# Mutating a minibinder against an ArsR family regulator

Target, a bacterial ArsR family transcriptional regulator (possibly one domain of it): MSIEEMELGADQAVSLLKAMANRHRLIILCCLQGGELSVGELNQKIGLSQSALSQHLALLRRDQLVKTRKEAQTVYYSLRSAEVEAIIATLHNLYCAS

Starting binder, 73 residues: SLSERERILKALEIFAMGLIAIRKGKSKSEIRAAVSRFSRFLREHAKGKSKRIKRVAEHAIKQLKKVARRKMS

This is the structural model for those sequences.
Amino acid sequence: MSIEEMELGADQAVSLLKAMANRHRLIILCCLQGGELSVGELNQKIGLSQSALSQHLALLRRDQLVKTRKEAQTVYYSLRSAEVEAIIATLHNLYCAS
Amino acid sequence: SLSERERILKALEIFAMGLIAIRKGKSKSEIRAAVSRFSRFLREHAKGKSKRIKRVAEHAIKQLKKVARRKMS
Repeated sequence: MSIEEMELGADQAVSLLKAMANRHRLIILCCLQGGELSVGELNQKIGLSQSALSQHLALLRRDQLVKTRKEAQTVYYSLRSAEVEAIIATLHNLYCAS
Repeated sequence: SLSERERILKALEIFAMGLIAIRKGKSKSEIRAAVSRFSRFLREHAKGKSKRIKRVAEHAIKQLKKVARRKMS
């Protein structure tokens, strides 16, 4: 792994952690641990307005923390990658497993 | 405490860097080396620290191995 690749990897790691550093975005990511959810399903679990939830989801998608799958007229959100899944599982274990 | 919070954040940084190193690995040898290297960093960071810091490090090591196995399979 080159120095340039290590620097890019470190930038990606820092960006990933910074994008998670919001109370509502962390709650959304934790909700997605069990698999994909629609916006409606997320809204039922999270006490945010629909517009606020949509703004957080857009930020999470922009920052590559979540991905989407469209089925008919429903959009489903899920965790983007194994890296995101692993970090959220570790945070959940730290704060919720005890 | 701010000290414990800073140590948790450092552990998460080491962990995230390890995850990125595994993703960028081009061979099974490189992936195994990344797991070994970042597991060692996590253990050294947790040595002599609180139960919470040790738990974060141990869970992160398990996750590094899990992600590596998925990539190498």

The site is almost entirely helical. It spans the target's N-terminal stretch, from Met1 to Leu17, and its C-terminal stretch, from Ala82 to Tyr95. The binder faces it mainly with helices 1 and 3.

All structures here are computer models, and all binding outcomes are predicted from them, not measured. Each mutant is made from, and compared with, the best design so far, called the incumbent. Mutations always refer to the binder.

## Ala60 to Gln

Ala60, in helix 3, grazes the target's Thr90. By your best estimate, does Gln here strengthen, weaken or preserve binding?

It weakens it, by the prediction. The mutant cannot be placed reliably on the target, perhaps because a longer, polar side chain lacks room here.

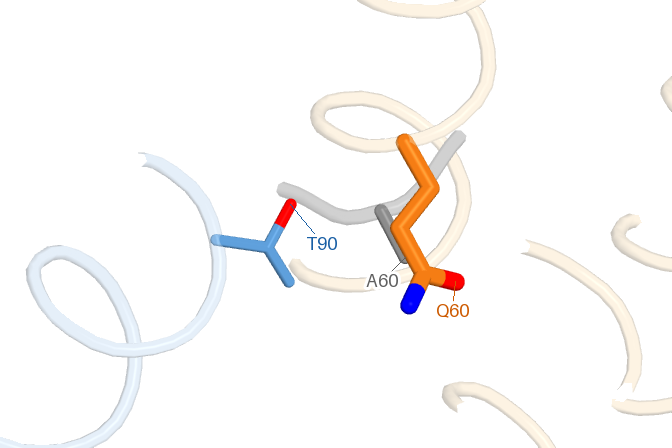
Ala60 to Gln beside Thr90, with the old side chain gray, the new one orange and target residues blue. Throughout, dashed lines are the polar contacts of just the one model drawn; only those that persist from model to model count as bonds in the text.

## Arg7 to Gln

Arg7, in helix 1, has no lasting contact with the target. Will the target be bound less tightly with Gln here?

No, more tightly, the model predicts, and this mutant becomes the incumbent. Gln7 makes no lasting contact either, so the contacts do not explain the gain.

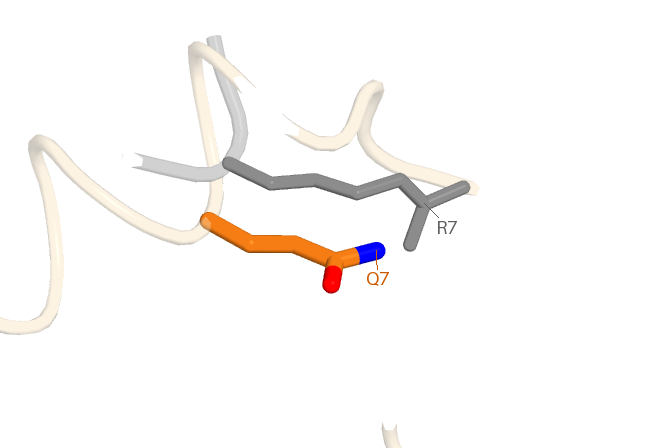
Arg7 to Gln, with no target residue near enough to draw.

## Arg37 to Lys and Val67 to Tyr

Arg37, in helix 2, brushes the target's Met1, and Val67, in helix 3, rests against its Ala82. Does the double mutant gain or lose affinity?

It loses a great deal of predicted affinity, and its placement is uncertain. A bulky Tyr may crowd the surface around Ala82, but neither mutation is tested alone.

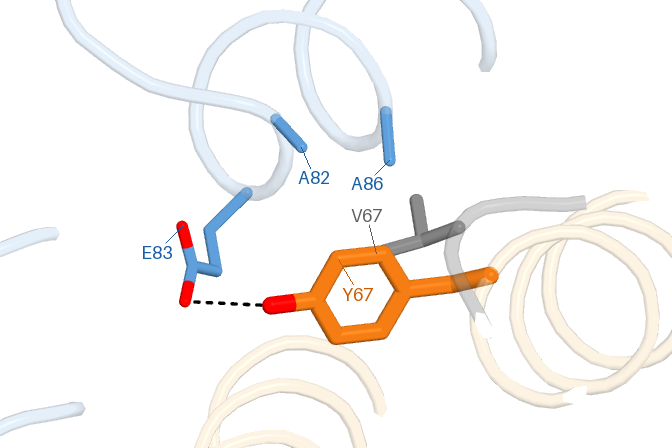
Val67 to Tyr near the target's Ala82, Glu83 and Ala86.

## Glu13 to Asp

Glu13, in helix 1, lightly touches the target's Ala13 and Leu17. Does Asp leave binding unchanged?

No, computed binding falls sharply, and no dependable complex emerges. Such light contacts hardly explain this. Asp holds its charge nearer the backbone and suits helices less well, which may matter.

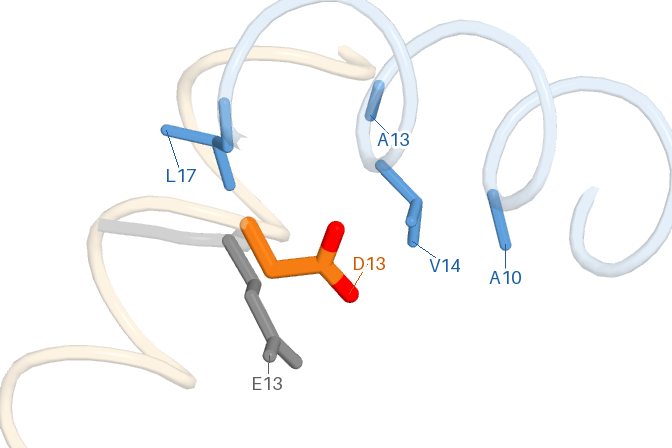
Glu13 to Asp near the target's Ala10, Ala13, Val14 and Leu17.

## Met17 to Leu

Met17, in helix 1, lies against the target's Ala10. Should the Leu mutant bind worse than the incumbent?

Yes, it is expected to bind worse. Leu17 keeps Ala10 and also reaches the target's Gly9, while the binder's Lys24 loses a hydrogen bond to the target's Gln12. Branched Leu may fit less comfortably than flexible Met, shifting the helix.

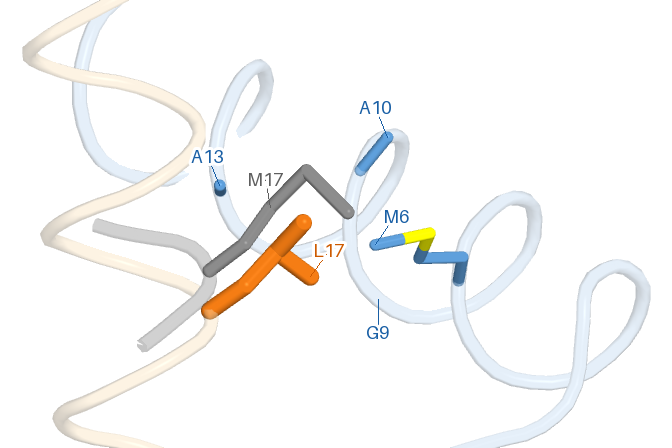
Met17 to Leu near the target's Met6, Gly9, Ala10 and Ala13.

## Val56 to Ile

Val56, in helix 3, packs against the target's Leu94. Is Ile harmful or helpful?

Harmful, according to the prediction, and the binding arrangement becomes doubtful. Ile adds bulk while keeping Val's branch next to the backbone, possibly an awkward shape here.

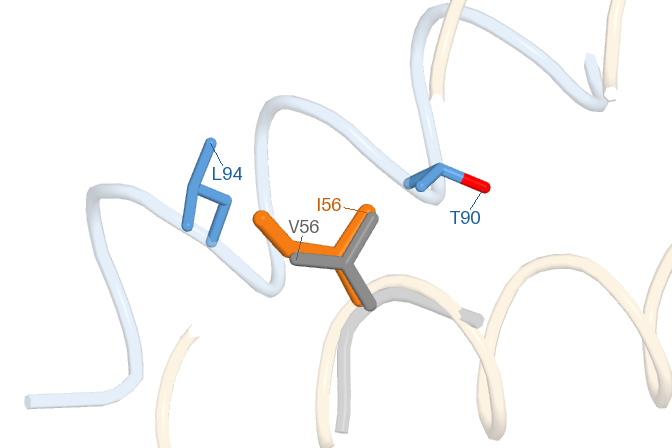
Val56 to Ile near the target's Thr90 and Leu94.

## Ile8 to Arg

Ile8, in helix 1, also leans on the target's Leu94. Would you estimate that Arg strengthens, weakens or preserves binding?

It weakens it greatly, by this estimate, leaving no trustworthy fit. The likely cause is a charge placed where nonpolar side chains meet.

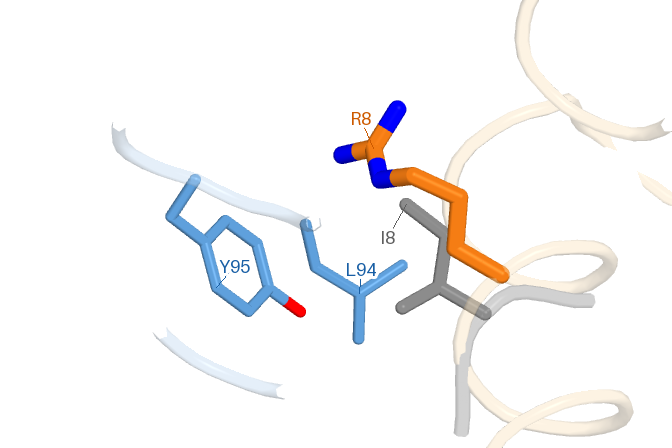
Ile8 to Arg near the target's Leu94 and Tyr95.

## Gln63 to Lys

Gln63, in helix 3, sits against the target's Ala86. Will the target be held less tightly with Lys here?

Yes, far less tightly in the model, which cannot settle on a complex. Ala86 offers nothing to balance a charge, so neutral Gln may be easier to bury against it.

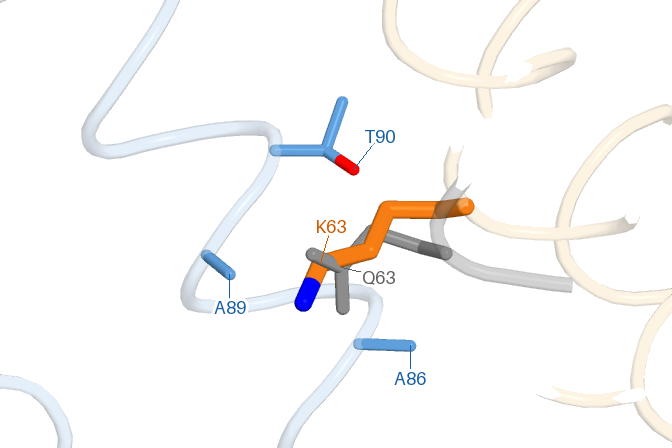
Gln63 to Lys near the target's Ala86, Ala89 and Thr90.

## Lys24 to Asn

Lys24, in helix 1, hydrogen-bonds to the target's Gln12. Does the Asn mutant gain or lose affinity?

It gains predicted affinity and becomes the incumbent. Asn24 only grazes Gln12, so the contacts do not account for the improvement. The hydrogen bond seems dispensable, which also makes its loss a doubtful explanation for the Leu17 result.

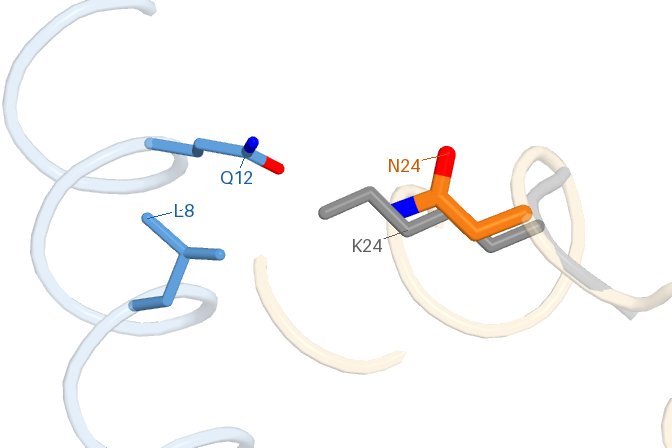
Lys24 to Asn near the target's Leu8 and Gln12.

## His59 to Asn

His59, in helix 3, covers the target's Ala89, Thr90 and Asn93 and hydrogen-bonds to Thr90. Does Asn leave binding unchanged?

No, predicted binding drops steeply. Asn59 just skims Thr90 and Asn93 and makes no hydrogen bond. It is probably too small to cover the surface that the ring does.

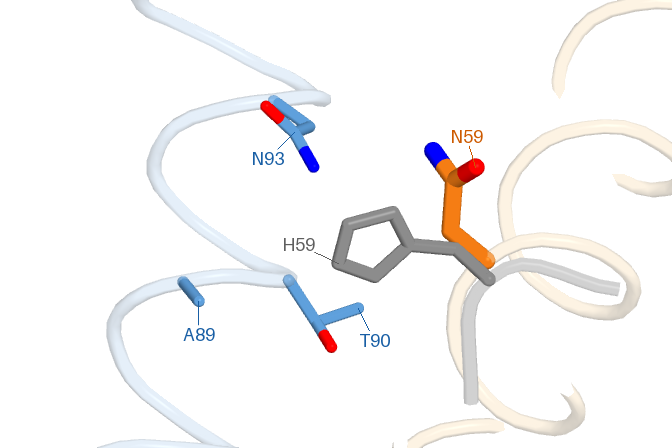
His59 to Asn near the target's Ala89, Thr90 and Asn93.

## Ala16 to Leu

The binder's Ala16, in helix 1, meets the target's Ala13. Should the Leu mutant bind worse than the incumbent?

Yes, it is expected to bind much worse, and it finds no convincing position. Facing alanines let helices approach closely, so a larger side chain probably wedges them apart.

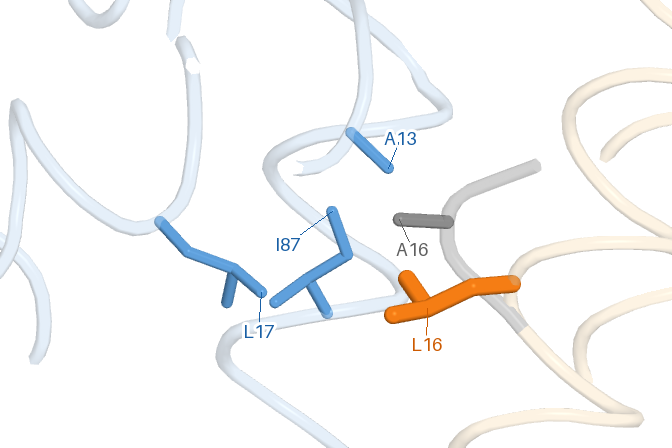
Ala16 to Leu near the target's Ala13, Leu17 and Ile87.

## Val56 to Leu

The incumbent still has Val56 against the target's Leu94. Is Leu harmful or helpful?

Helpful, the calculation suggests, and this mutant takes over as incumbent. Leu56 keeps the Leu94 contact. Since Ile is the same size and fares worse, shape is the likely difference: Leu branches farther from the backbone and suits helices better.

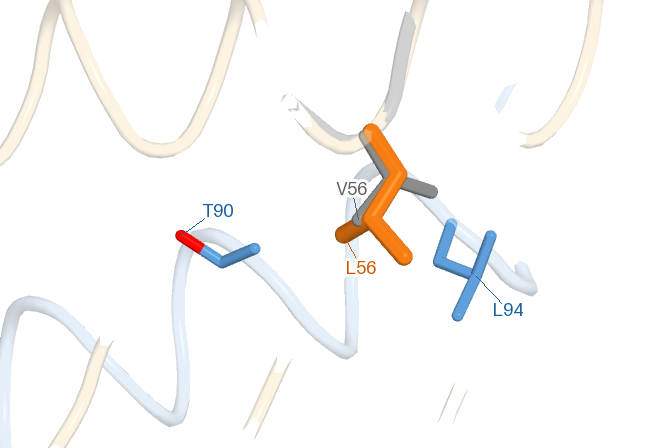
Val56 to Leu near the target's Thr90 and Leu94.

## Ile20 to Thr

Ile20, in helix 1, packs against the target's Gln12 and Ala13. What is your estimate: does Thr strengthen, weaken or preserve binding?

It weakens it, by this estimate. Thr20 keeps Gln12 but loses Ala13, suggesting that a smaller, more polar side chain leaves this patch underfilled.

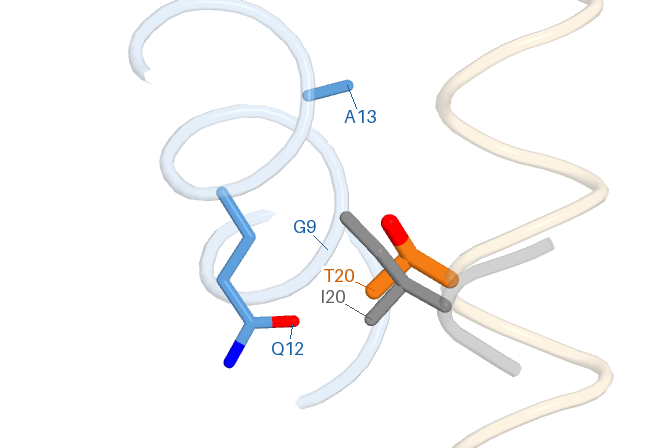
Ile20 to Thr near the target's Gly9, Gln12 and Ala13.

## Arg37 to Leu and His59 to Phe

In the incumbent, Arg37 rests on the target's Met1, while His59 covers its Ala89, Thr90 and Asn93 and hydrogen-bonds to Thr90. Will the target be bound less tightly after both mutations?

No, more tightly, as modelled, and both pass into the new incumbent. Leu37 has no lasting target contact. Phe59 covers the same residues as His without the hydrogen bond, so a ring may matter more than polarity. The gain cannot be assigned to either mutation alone.

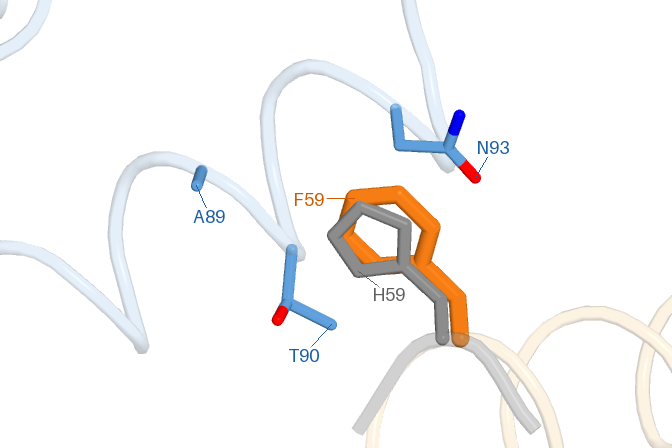
His59 to Phe near the target's Ala89, Thr90 and Asn93.

## Ala21 to Ser, Phe59 to Val, Ala60 to Leu and Gln63 to Ser

Ala21, in helix 1, brushes the target's Met1. In helix 3, Phe59 covers the target's Ala89, Thr90 and Asn93, Gln63 meets its Ala86, and Ala60 now has no regular contact. Does this mutant gain or lose affinity?

It loses predicted affinity heavily and has no reliable placement. Removing the ring at 59 and enlarging 60 both echo earlier losses, but the four effects cannot be separated.

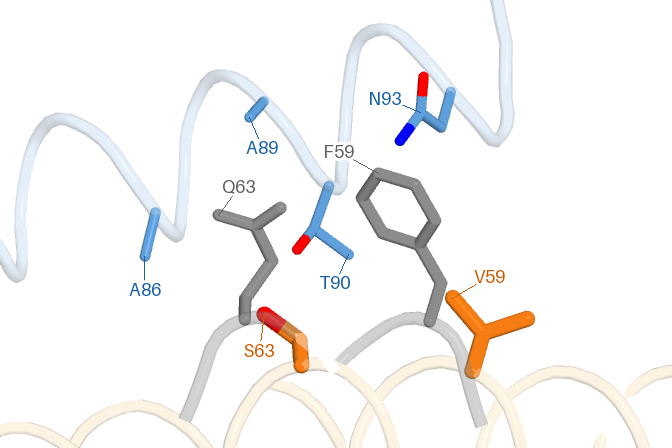
Phe59 to Val and Gln63 to Ser near the target's Ala86, Ala89, Thr90 and Asn93.

## Leu9 to Gln, Arg23 to Lys, Lys51 to Pro and Leu56 to Met

Leu9, in helix 1, and Lys51, in helix 3, have no lasting target contacts. Arg23, in helix 1, packs and forms a salt bridge with the target's Glu83 and hydrogen-bonds to its Gln12. Leu56 touches the target's Leu94. Do these mutations leave binding unchanged?

No, computed binding goes up, and all four enter the incumbent. Gln9 grazes the target's Leu17, Pro51 makes no steady contact, and Met56 stays on Leu94. Lys23 lies against Glu83 without the salt bridge or hydrogen bond. The contacts offer no clear explanation, and no single mutation can take the credit.

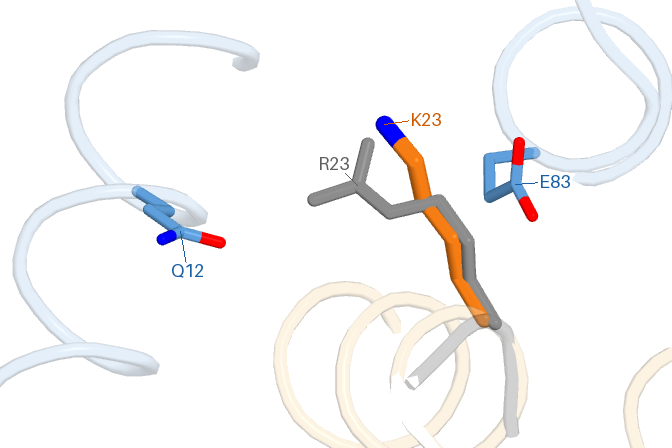
Arg23 to Lys near the target's Gln12 and Glu83.

## Lys23 to Glu

Lys23 now lies against the target's Glu83. Should the Glu mutant bind worse than the incumbent?

Yes, it is predicted to bind worse. Glu23 brings a negative charge close to Glu83, and the two probably repel.

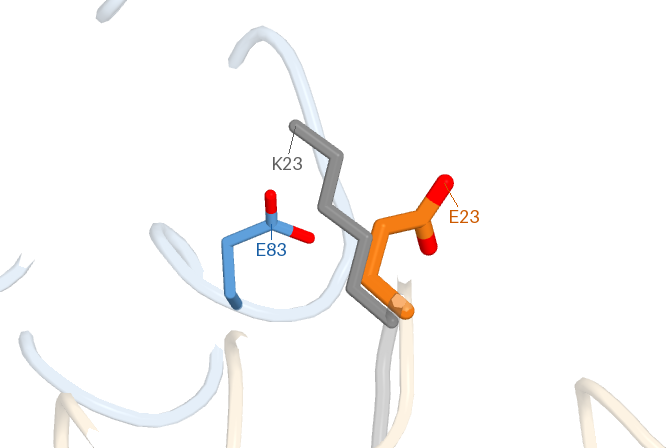
Lys23 to Glu beside the target's Glu83.

## Ala16 to Asp and Phe38 to Met

Ala16 now packs against the target's Ala13 and Leu17, and Phe38, in helix 2, against its Met1. Is this pair harmful or helpful?

Very harmful, by the prediction. Met38 keeps Met1, but Asp16 only skims the target's Gly9, Gln12, Ala13 and Ile87. The binder's Met17 trades the target's Ala10 for Met1, and its Ile20 trades Ala13 for Leu8. Its Gln9 settles on the target's Leu17, while its Val67 leaves Ala82. A charge in this tight spot plausibly displaces the binder, though Met38 may contribute.

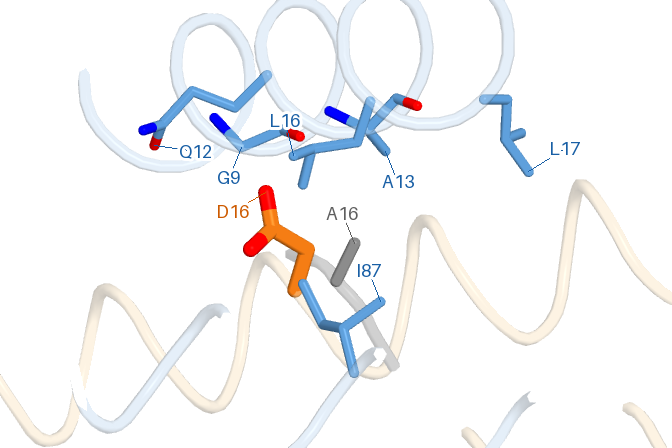
Ala16 to Asp near the target's Gly9, Gln12, Ala13, Leu16, Leu17 and Ile87.

## Leu19 to Ile

Leu19, in helix 1, nestles against the target's Glu83, Ala86 and Ile87. By your estimate, does Ile strengthen, weaken or preserve binding?

It weakens it, the model says. Ile19 retains only Glu83, so its earlier branch probably keeps it from filling the same space.

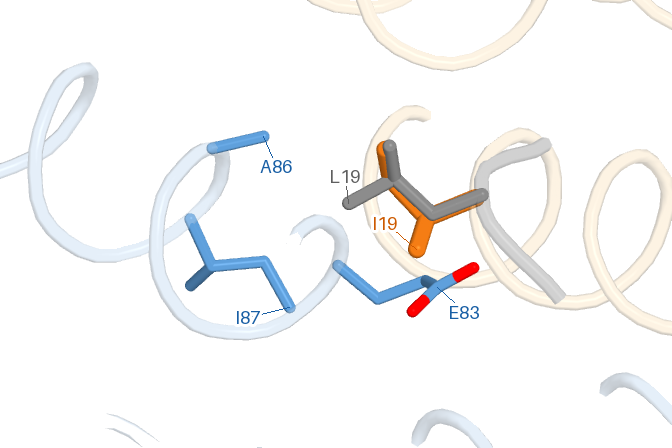
Leu19 to Ile near the target's Glu83, Ala86 and Ile87.

## The resulting design

The best design is the last incumbent, carrying Gln7, Gln9, Lys23, Asn24, Leu37, Pro51, Met56 and Phe59. It is predicted to bind far better than the start, and its interface is modelled with confidence.

Final binder: SLSEREQIQKALEIFAMGLIAIKNGKSKSEIRAAVSLFSRFLREHAKGKSPRIKRMAEFAIKQLKKVARRKMS

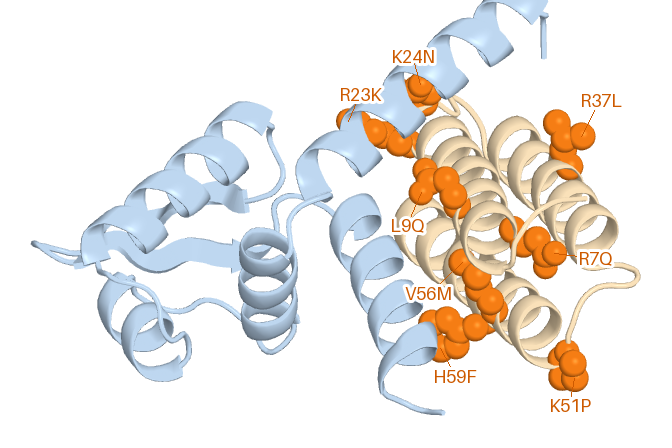
The whole final complex, with the target pale blue, the binder pale orange and side chains that differ from the start as orange spheres.

## What this target wants from a binder

The predictions favor a largely nonpolar, closely fitted face on helix 1. The binder's Ile8 meets the target's Leu94, and Leu19 fills the space by its Glu83, Ala86 and Ile87. Small Ala16 allows a close approach to the target's Ala13, with Met17 and Ile20 packing nearby. The binder's Leu12 and Phe15, never varied, complete this face. Position 23 does better positive than negative beside the target's Glu83.

On helix 3, they favor Leu or Met at 56 against the target's Leu94, a ring at 59 over its Ala89, Thr90 and Asn93, small Ala at 60 and neutral Gln at 63. The binder's Val67 rests on the target's Ala82. Its Arg52 hydrogen-bonds to the target's Leu94 backbone and its Arg70 forms a salt bridge with Glu85, though neither arginine is tested. Away from this core, Gln7 and Asn24 are preferred for reasons the contacts do not reveal.

The predictions argue against bulk at 16 or 60, positive charge at 8 or 63, negative charge at 23 and probably 16, and smaller side chains at 20 or 59. Even conservative swaps deserve caution: Asp at 13, Leu at 17 and Ile at 19 or 56 all lower predicted binding.